# Varying a nanobody against GTNG_2488

Our target was GTNG_2488, a small UPF0297 family protein from Bacillota.

Target sequence: MSSFDQTMQFHFPEEPAETNVREVLLTVYDALQEKGYNPINQIVGYLLSGDPAYIPRHKDARTLIRKIERDELIEELVKFYLQGQRKG

Starting nanobody: QWQLVESGGGLVQAGGSLRLSCTASGFTISTHDMGWYRQTAGNEREWVAFIDEGGGPFYADSVKGRFTISRDNAKNTVYLQMNSLKPEDTAVYYCATTEQGYPAPTPYWGQGTPVTVSS

Predicted starting complex, target first:
């Protein structure tokens, strides 16, 4: 039934996990900023608590951030930060 | 004026079940985010469960598989079915809503319903 099934053989993004997380976080950041929140504080609150109320519905941000499991999201952030430190 | 009234709390033995209800007046829950939170003395309120206006439930890790949030739009009521209760679930349980989600500038809370789980 799914159009994303192997039977379609569509292209996967070159950097699917990192790109997906980056795009989601940027959209969520913008939504939070437009609503007058401190975006970092709200994202951290969400990551620590899991409470989706930290993320507004504005620009579909809550739906977007929910598509990524919190532990997966945290893992990608840790990987990204550590990769940057090793290059520095 | 908006009101949220929680009910269904009480004393229950560990392993038991309770169903909490939160009835709203002054607004329609189907267009709002609804959540359950709990608080023990001396601690901040802790998020437990959430159901957004699209109907998708979220749960805190500590209650996944044991608690179920649901809503009945016809009765303007949100439920929290709590199964396999543990002493650490002892708290005052609050229902909450906001048009912009929690923590919004003006969240609405109920008065709370106390739950005691004895060992």
């Amino acid at each position: 039934m799914s159009s994303f099934d192997q039977t379609m053989q569509f292209h996967f993004p070159e950097e699917p996990a990192e790109t997906n997380v980056r795009e989601v976080l940027l959209t969520v950041y913008d939504a939070l900023q437009e609503k007058g929140y401190n975006p970092i504080n709200q994202i951290v609150g969400y990551l620590l608590s899991g409470d989706p109320a930290y993320i507004p519905r504005h620009k579909d941000a809550r739906t977007l951030i929910r598509k990524i499991e919190r532990d997966e999201l945290i893992e990608e952030l840790v990987k990204f930060y550590l990769q940057g430190q090793r290059k520095g | 004026q908006w009101q949220l009234v929680e009910s269904g709390g009480g004393l229950v033995q560990a392993g038991g079940s309770l169903r909490l209800s939160c009835t709203a007046s002054g607004f329609t829950i189907s267009t709002h985010d609804m959540g359950w939170y709990r608080q023990t003395a001396g601690n901040e309120r802790e998020w437990v469960a959430f159901i957004d206006e699209g109907g998708g439930p979220f749960y805190a890790d500590s209650v996944k598989g044991r608690f179920t949030i649901s809503r009945d739009n016809a009765k303007n009521t949100v439920y929290l079915q709590m199964n396999s209760l543990k002493p650490e679930d002892t708290a005052v349980y609050y229902c909450a809503t906001t048009e912009q989600g929690y923590p919004a500038p003006t969240p609405y809370w109920g008065q709370g319903t106390p739950v005691t789980v004895s060992s």

The site spanned helices and loops, with the target's acidic D51 and nonpolar P52 and A53 near its basic R57, R62 and R66. The nanobody met this surface with aromatic and acidic side chains. Numbering runs sequentially along each chain and follows no antibody scheme.

Nothing was tested at the bench, so all structures and binding effects here are predictions. Each variant was compared with its parent, the best design up to that point.

## P107K

We begin in CDR3, where the binder's P107 had no stable contact with the target. Lysine there was predicted to be helpful, and this variant became the parent. K107 formed a salt bridge with target D51, a plausible source of the gain. The pose also shifted, bringing binder Q100 and P105 against target Y37 and adding a backbone hydrogen bond between binder Y59 and target R66.

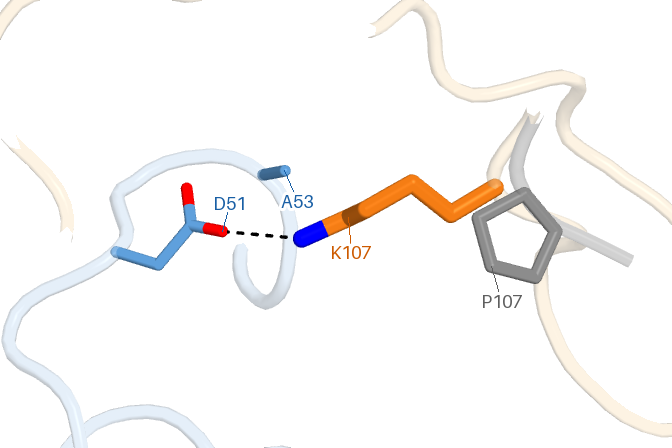
P107K near target D51 and A53, with the old binder laid onto the new pose, the old side chain gray, the new one orange and target residues blue. Only one of the repeated predictions is pictured each time, with dashes for its possible hydrogen bonds; a bond that most other predictions lack is treated as absent in the text.

## D33P/F50Y

The binder's D33, in CDR1, paired with target R62, while framework F50 rested against target P52, A53 and R62. Changing both gave a far poorer predicted binder. No reliable pose emerged, so we can only suspect the lost charge, proline's backbone constraint or the added hydroxyl.

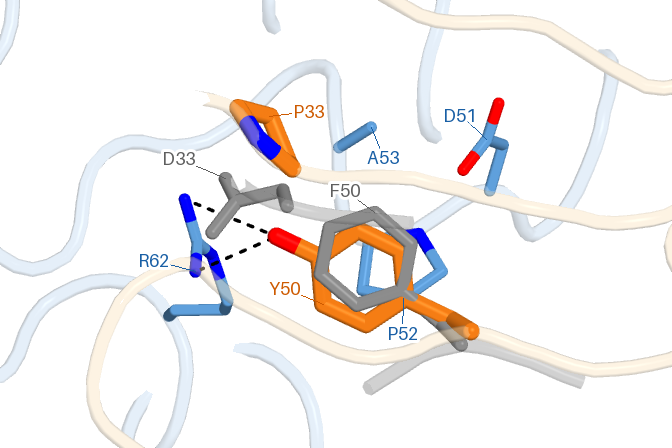
D33P/F50Y with target D51, P52, A53 and R62.

## F50Y/G54R

Here the same F50 mutation came with arginine at CDR2's G54, which had grazed target R57. The variant was far inferior by the score, and again could not be placed with confidence. Suspicion fell on the shared F50Y, although an arginine beside target R57 could also have been repelled.

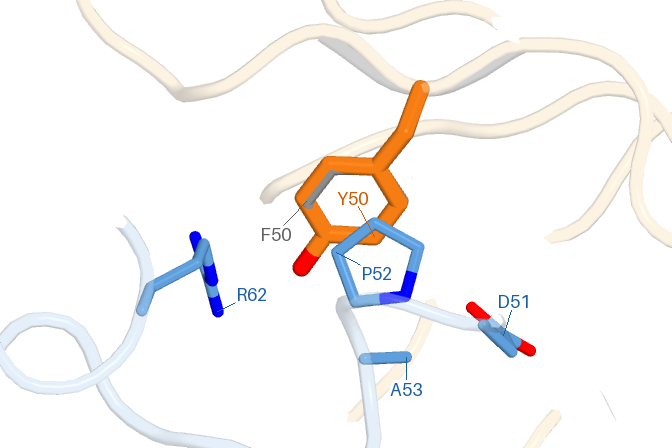
F50Y, with the variant laid onto the parent's pose, beside target D51, P52, A53 and R62.

## G101V

In CDR3, G101 only brushed target Y37. Valine in its place underperformed in silico. Its own contact stayed marginal, but binder P105 lost its packing against that tyrosine, suggesting that the branched side chain disturbed the loop.

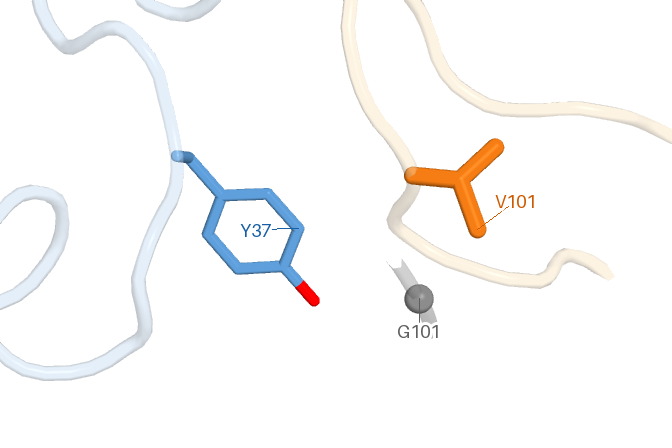
G101V beside target Y37.

## P105L

What about P105 itself, the CDR3 proline lying against target Y37? Leucine was predicted to be harmless, though no improvement, and the parent stayed. L105 merely skimmed target Q42, so the proline's packing appeared dispensable.

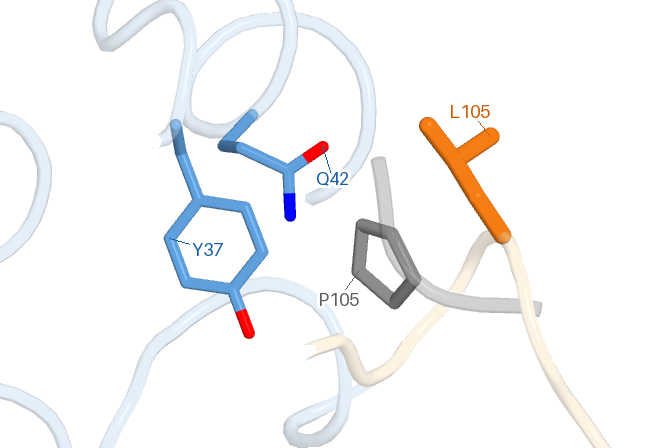
P105L with target Y37 and Q42.

## G54D/T98E

Acids next replaced CDR2's G54 and CDR3's T98, which had lightly touched target R57 and A53, respectively. The pair was predicted to be harmful. D54 gained a salt bridge to target R57, and E98 hardly reached target Y37. Meanwhile binder D52 lost its contacts with target R57 and R62, and binder Y59 its bond to target R66. The new bridge apparently did not repay those losses.

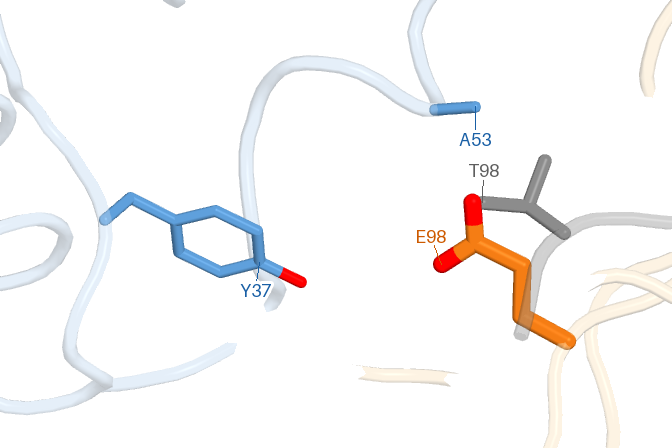
T98E with target Y37 and A53.

## G101E

Back at the binder's G101, on the fringe of target Y37, the replacement was glutamate. This variant was about level with the parent by the score and was not kept. The contact remained faint. Glycine was evidently not required, so valine's trouble may have been its branching next to the backbone.

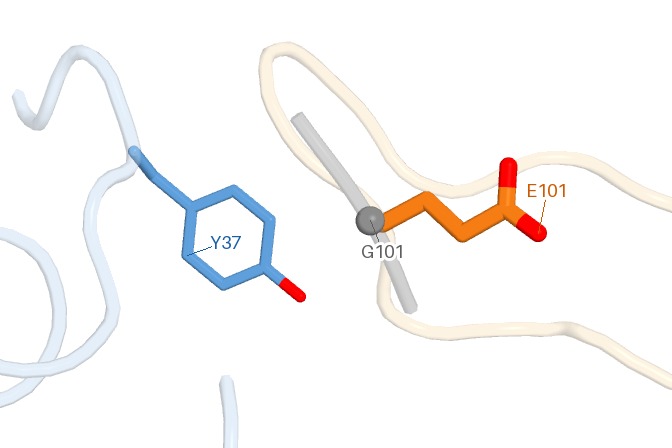
G101E beside target Y37.

## G56P

G56, in CDR2, had no lasting partner on the target. Proline there made a better predicted binder, which became the parent. The new residue lay against target R66, and both it and binder P57 made backbone hydrogen bonds to that arginine, replacing the bond from binder Y59. Binder K64 also no longer sat near the like charge of R66. Proline may have held the loop in a shape suited to the arginine.

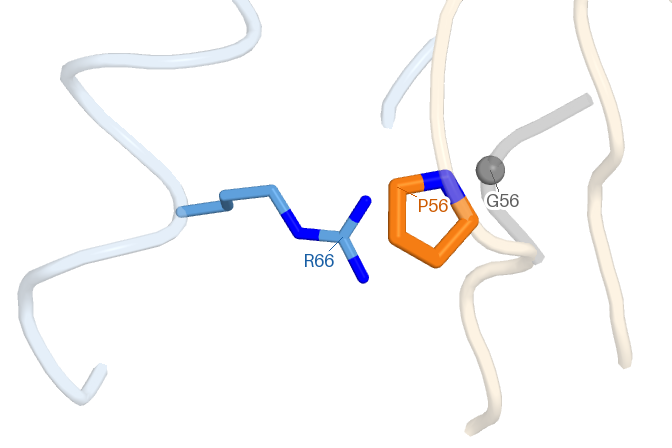
G56P beside target R66, with the old binder laid onto the new pose.

## P56Y/P105Q

This variant replaced the binder's P56, bonded to target R66, and P105, resting on target Y37. It underperformed badly in silico. Q105 kept the packing and added a hydrogen bond to target Y37, and binder D61 gained a salt bridge with target R70. But although Y56 still touched target R66, the backbone bonds from positions 56 and 57 disappeared. That loss seemed the likelier cause, though neither mutation was tested alone.

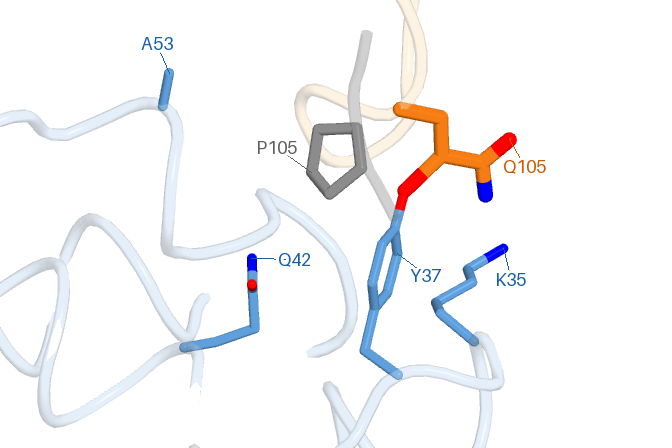
P105Q with target K35, Y37, Q42 and A53.

## P105L on the G56P parent

The binder's P105, still against target Y37, was again changed to leucine. Predicted binding was essentially unchanged, and proline stayed. This time leucine settled against target A53 and Y54, perhaps trading one nonpolar contact for a comparable one.

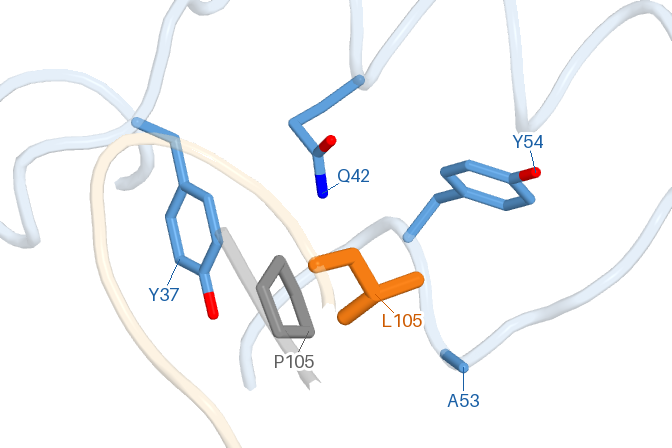
P105L with target Y37, Q42, A53 and Y54.

## D52P

In CDR2, D52 leaned on target R57 and formed a salt bridge with target R62. Proline there was predicted to be very harmful. With no trustworthy pose, the cause remained uncertain: the mutation removed an acid between arginines and may also have distorted the backbone.

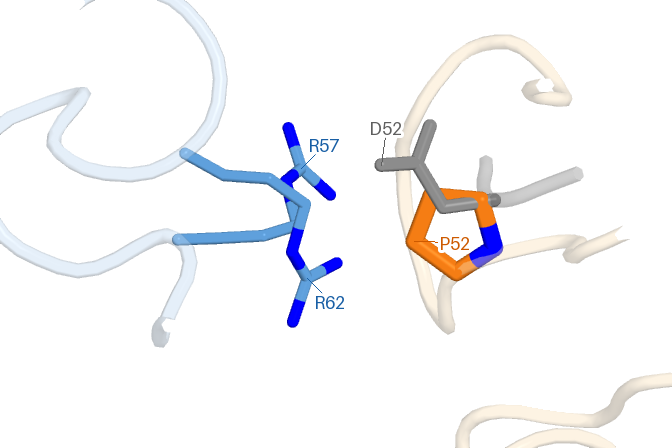
D52P with target R57 and R62.

## E53D/Q100E

CDR2's E53 had a salt bridge to target R57, and CDR3's Q100 a hydrogen bond to target Y37. Shortening the first and making the second acidic proved superior by the score, and both mutations were carried forward. D53 scarcely reached R57, but E100 lay along target K35 and paired with its charge. That pairing may have outweighed the losses, which included binder G101's backbone bond to target Y37 and binder Y102's contact with target G36. Still, neither mutation could be credited alone.

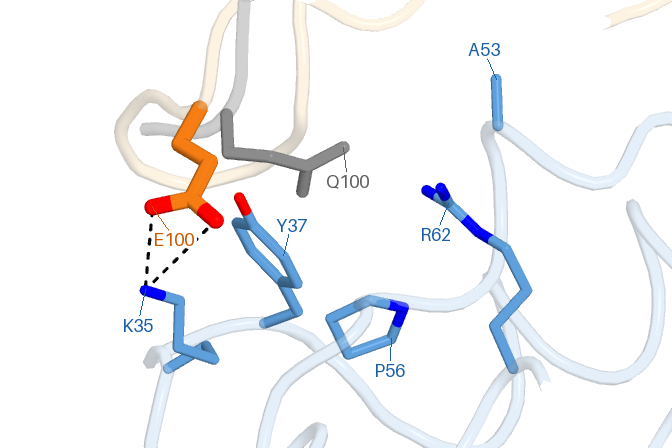
Q100E with target K35, Y37, A53, P56 and R62.

## F58I

The ring of CDR2's F58 contacted target P52, R62 and R66. Isoleucine gave a much poorer predicted binder. It kept P52 and R66 but missed R62, while binder P57 lost its bond to target R66 and binder T98 its packing on target A53. The broad ring probably supported the surrounding interface.

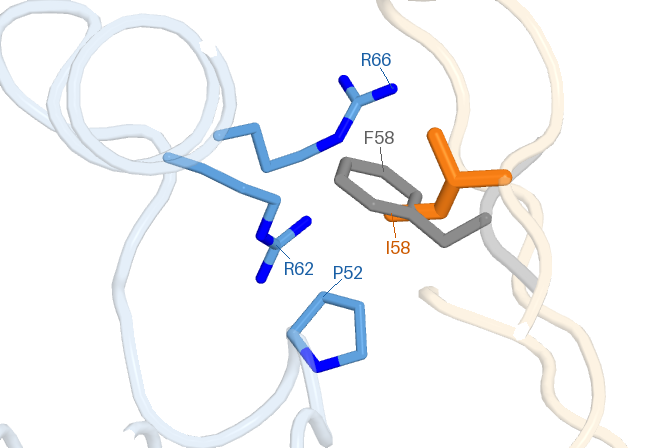
F58I with target P52, R62 and R66.

## P57V/E100L

Aliphatic side chains then replaced the binder's P57, backbone-bonded to target R66, and E100, paired with target K35. The result was markedly inferior by the score. L100 made a backbone bond to target Y37 and nestled against target Y37, Y54 and P56. V57 had no persistent contact, and target R66 left the backbone of binder 56 and 57 for binder W47 and Y59, near the positive K64. That rearrangement, the lost salt bridge or both could have been responsible.

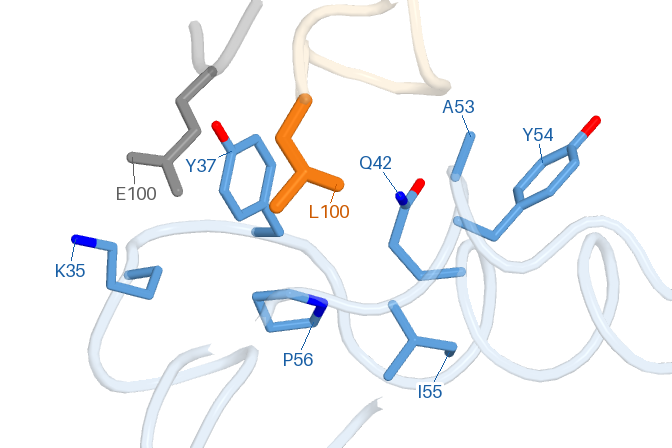
E100L among target residues including K35, Y37, Y54 and P56.

## P103Y

CDR3's P103 made only glancing contact with target G36, Y37 and N38. Tyrosine was predicted to be neutral and was not adopted. It engaged those residues no more closely, as one might expect at the edge of an interface.

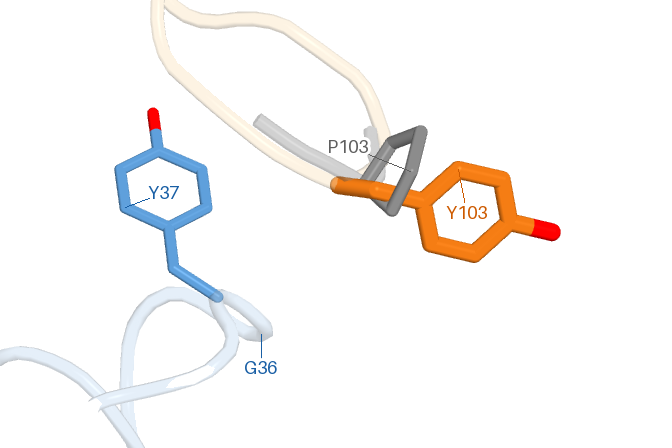
P103Y with target G36 and Y37.

## F50H

The binder's framework F50, seated on target P52, A53 and R62, was changed to histidine. This variant underperformed severely in silico. H50 kept the contacts with P52 and A53 and hydrogen-bonded to R62, but binder P57 lost its bond to target R66. A smaller, polar ring seemed a poor substitute on this patch, consistent with the suspicion about tyrosine's hydroxyl.

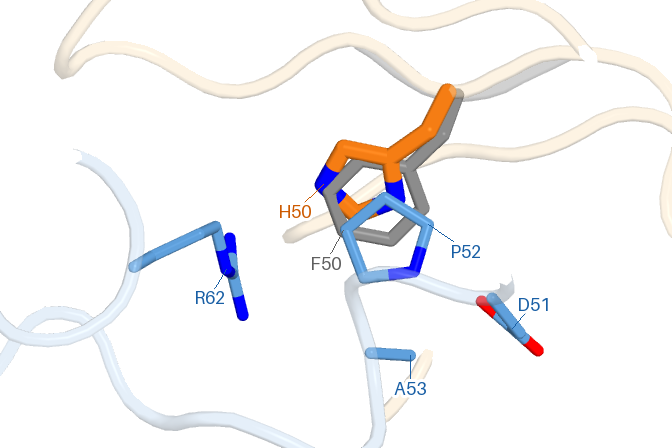
F50H with target D51, P52, A53 and R62.

## E53D/G56P/Q100E/P107K

The best design overall carried these mutations and was a far better predicted binder than the start, with a confidently modelled interface.

Final sequence: QWQLVESGGGLVQAGGSLRLSCTASGFTISTHDMGWYRQTAGNEREWVAFIDDGGPPFYADSVKGRFTISRDNAKNTVYLQMNSLKPEDTAVYYCATTEEGYPAPTKYWGQGTPVTVSS

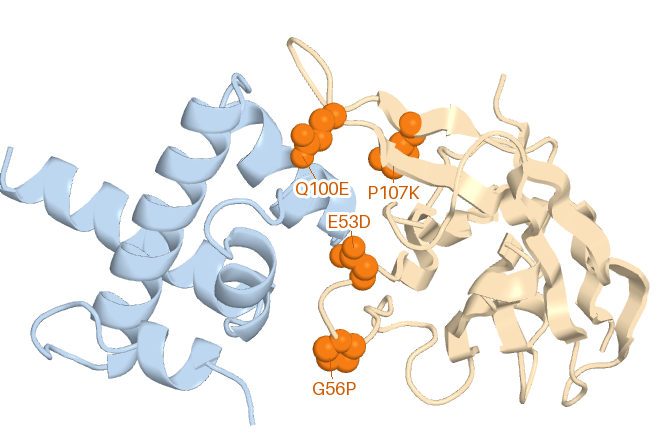
The final complex, with the target pale blue, the binder pale orange and side chains that differ from the start as orange spheres.

So what did this target want? The predictions favored an aromatic core, binder Y37, W47, F50 and F58, over the target's G50 to A53 stretch, with phenylalanine preferred at 50 and 58. Around it they favored complementary charges: binder D33 and D52 for target R62, binder K107 for target D51, and probably binder E100 for target K35. Prolines at binder 56 and 57 offered their backbone to target R66.

Binder positions 101, 103 and 105 tolerated some change, though not valine at 101. The predictions argued against polar rings at binder 50, proline at 52, a smaller aliphatic side chain at 58, and new contacts gained at the expense of those with target R62 and R66.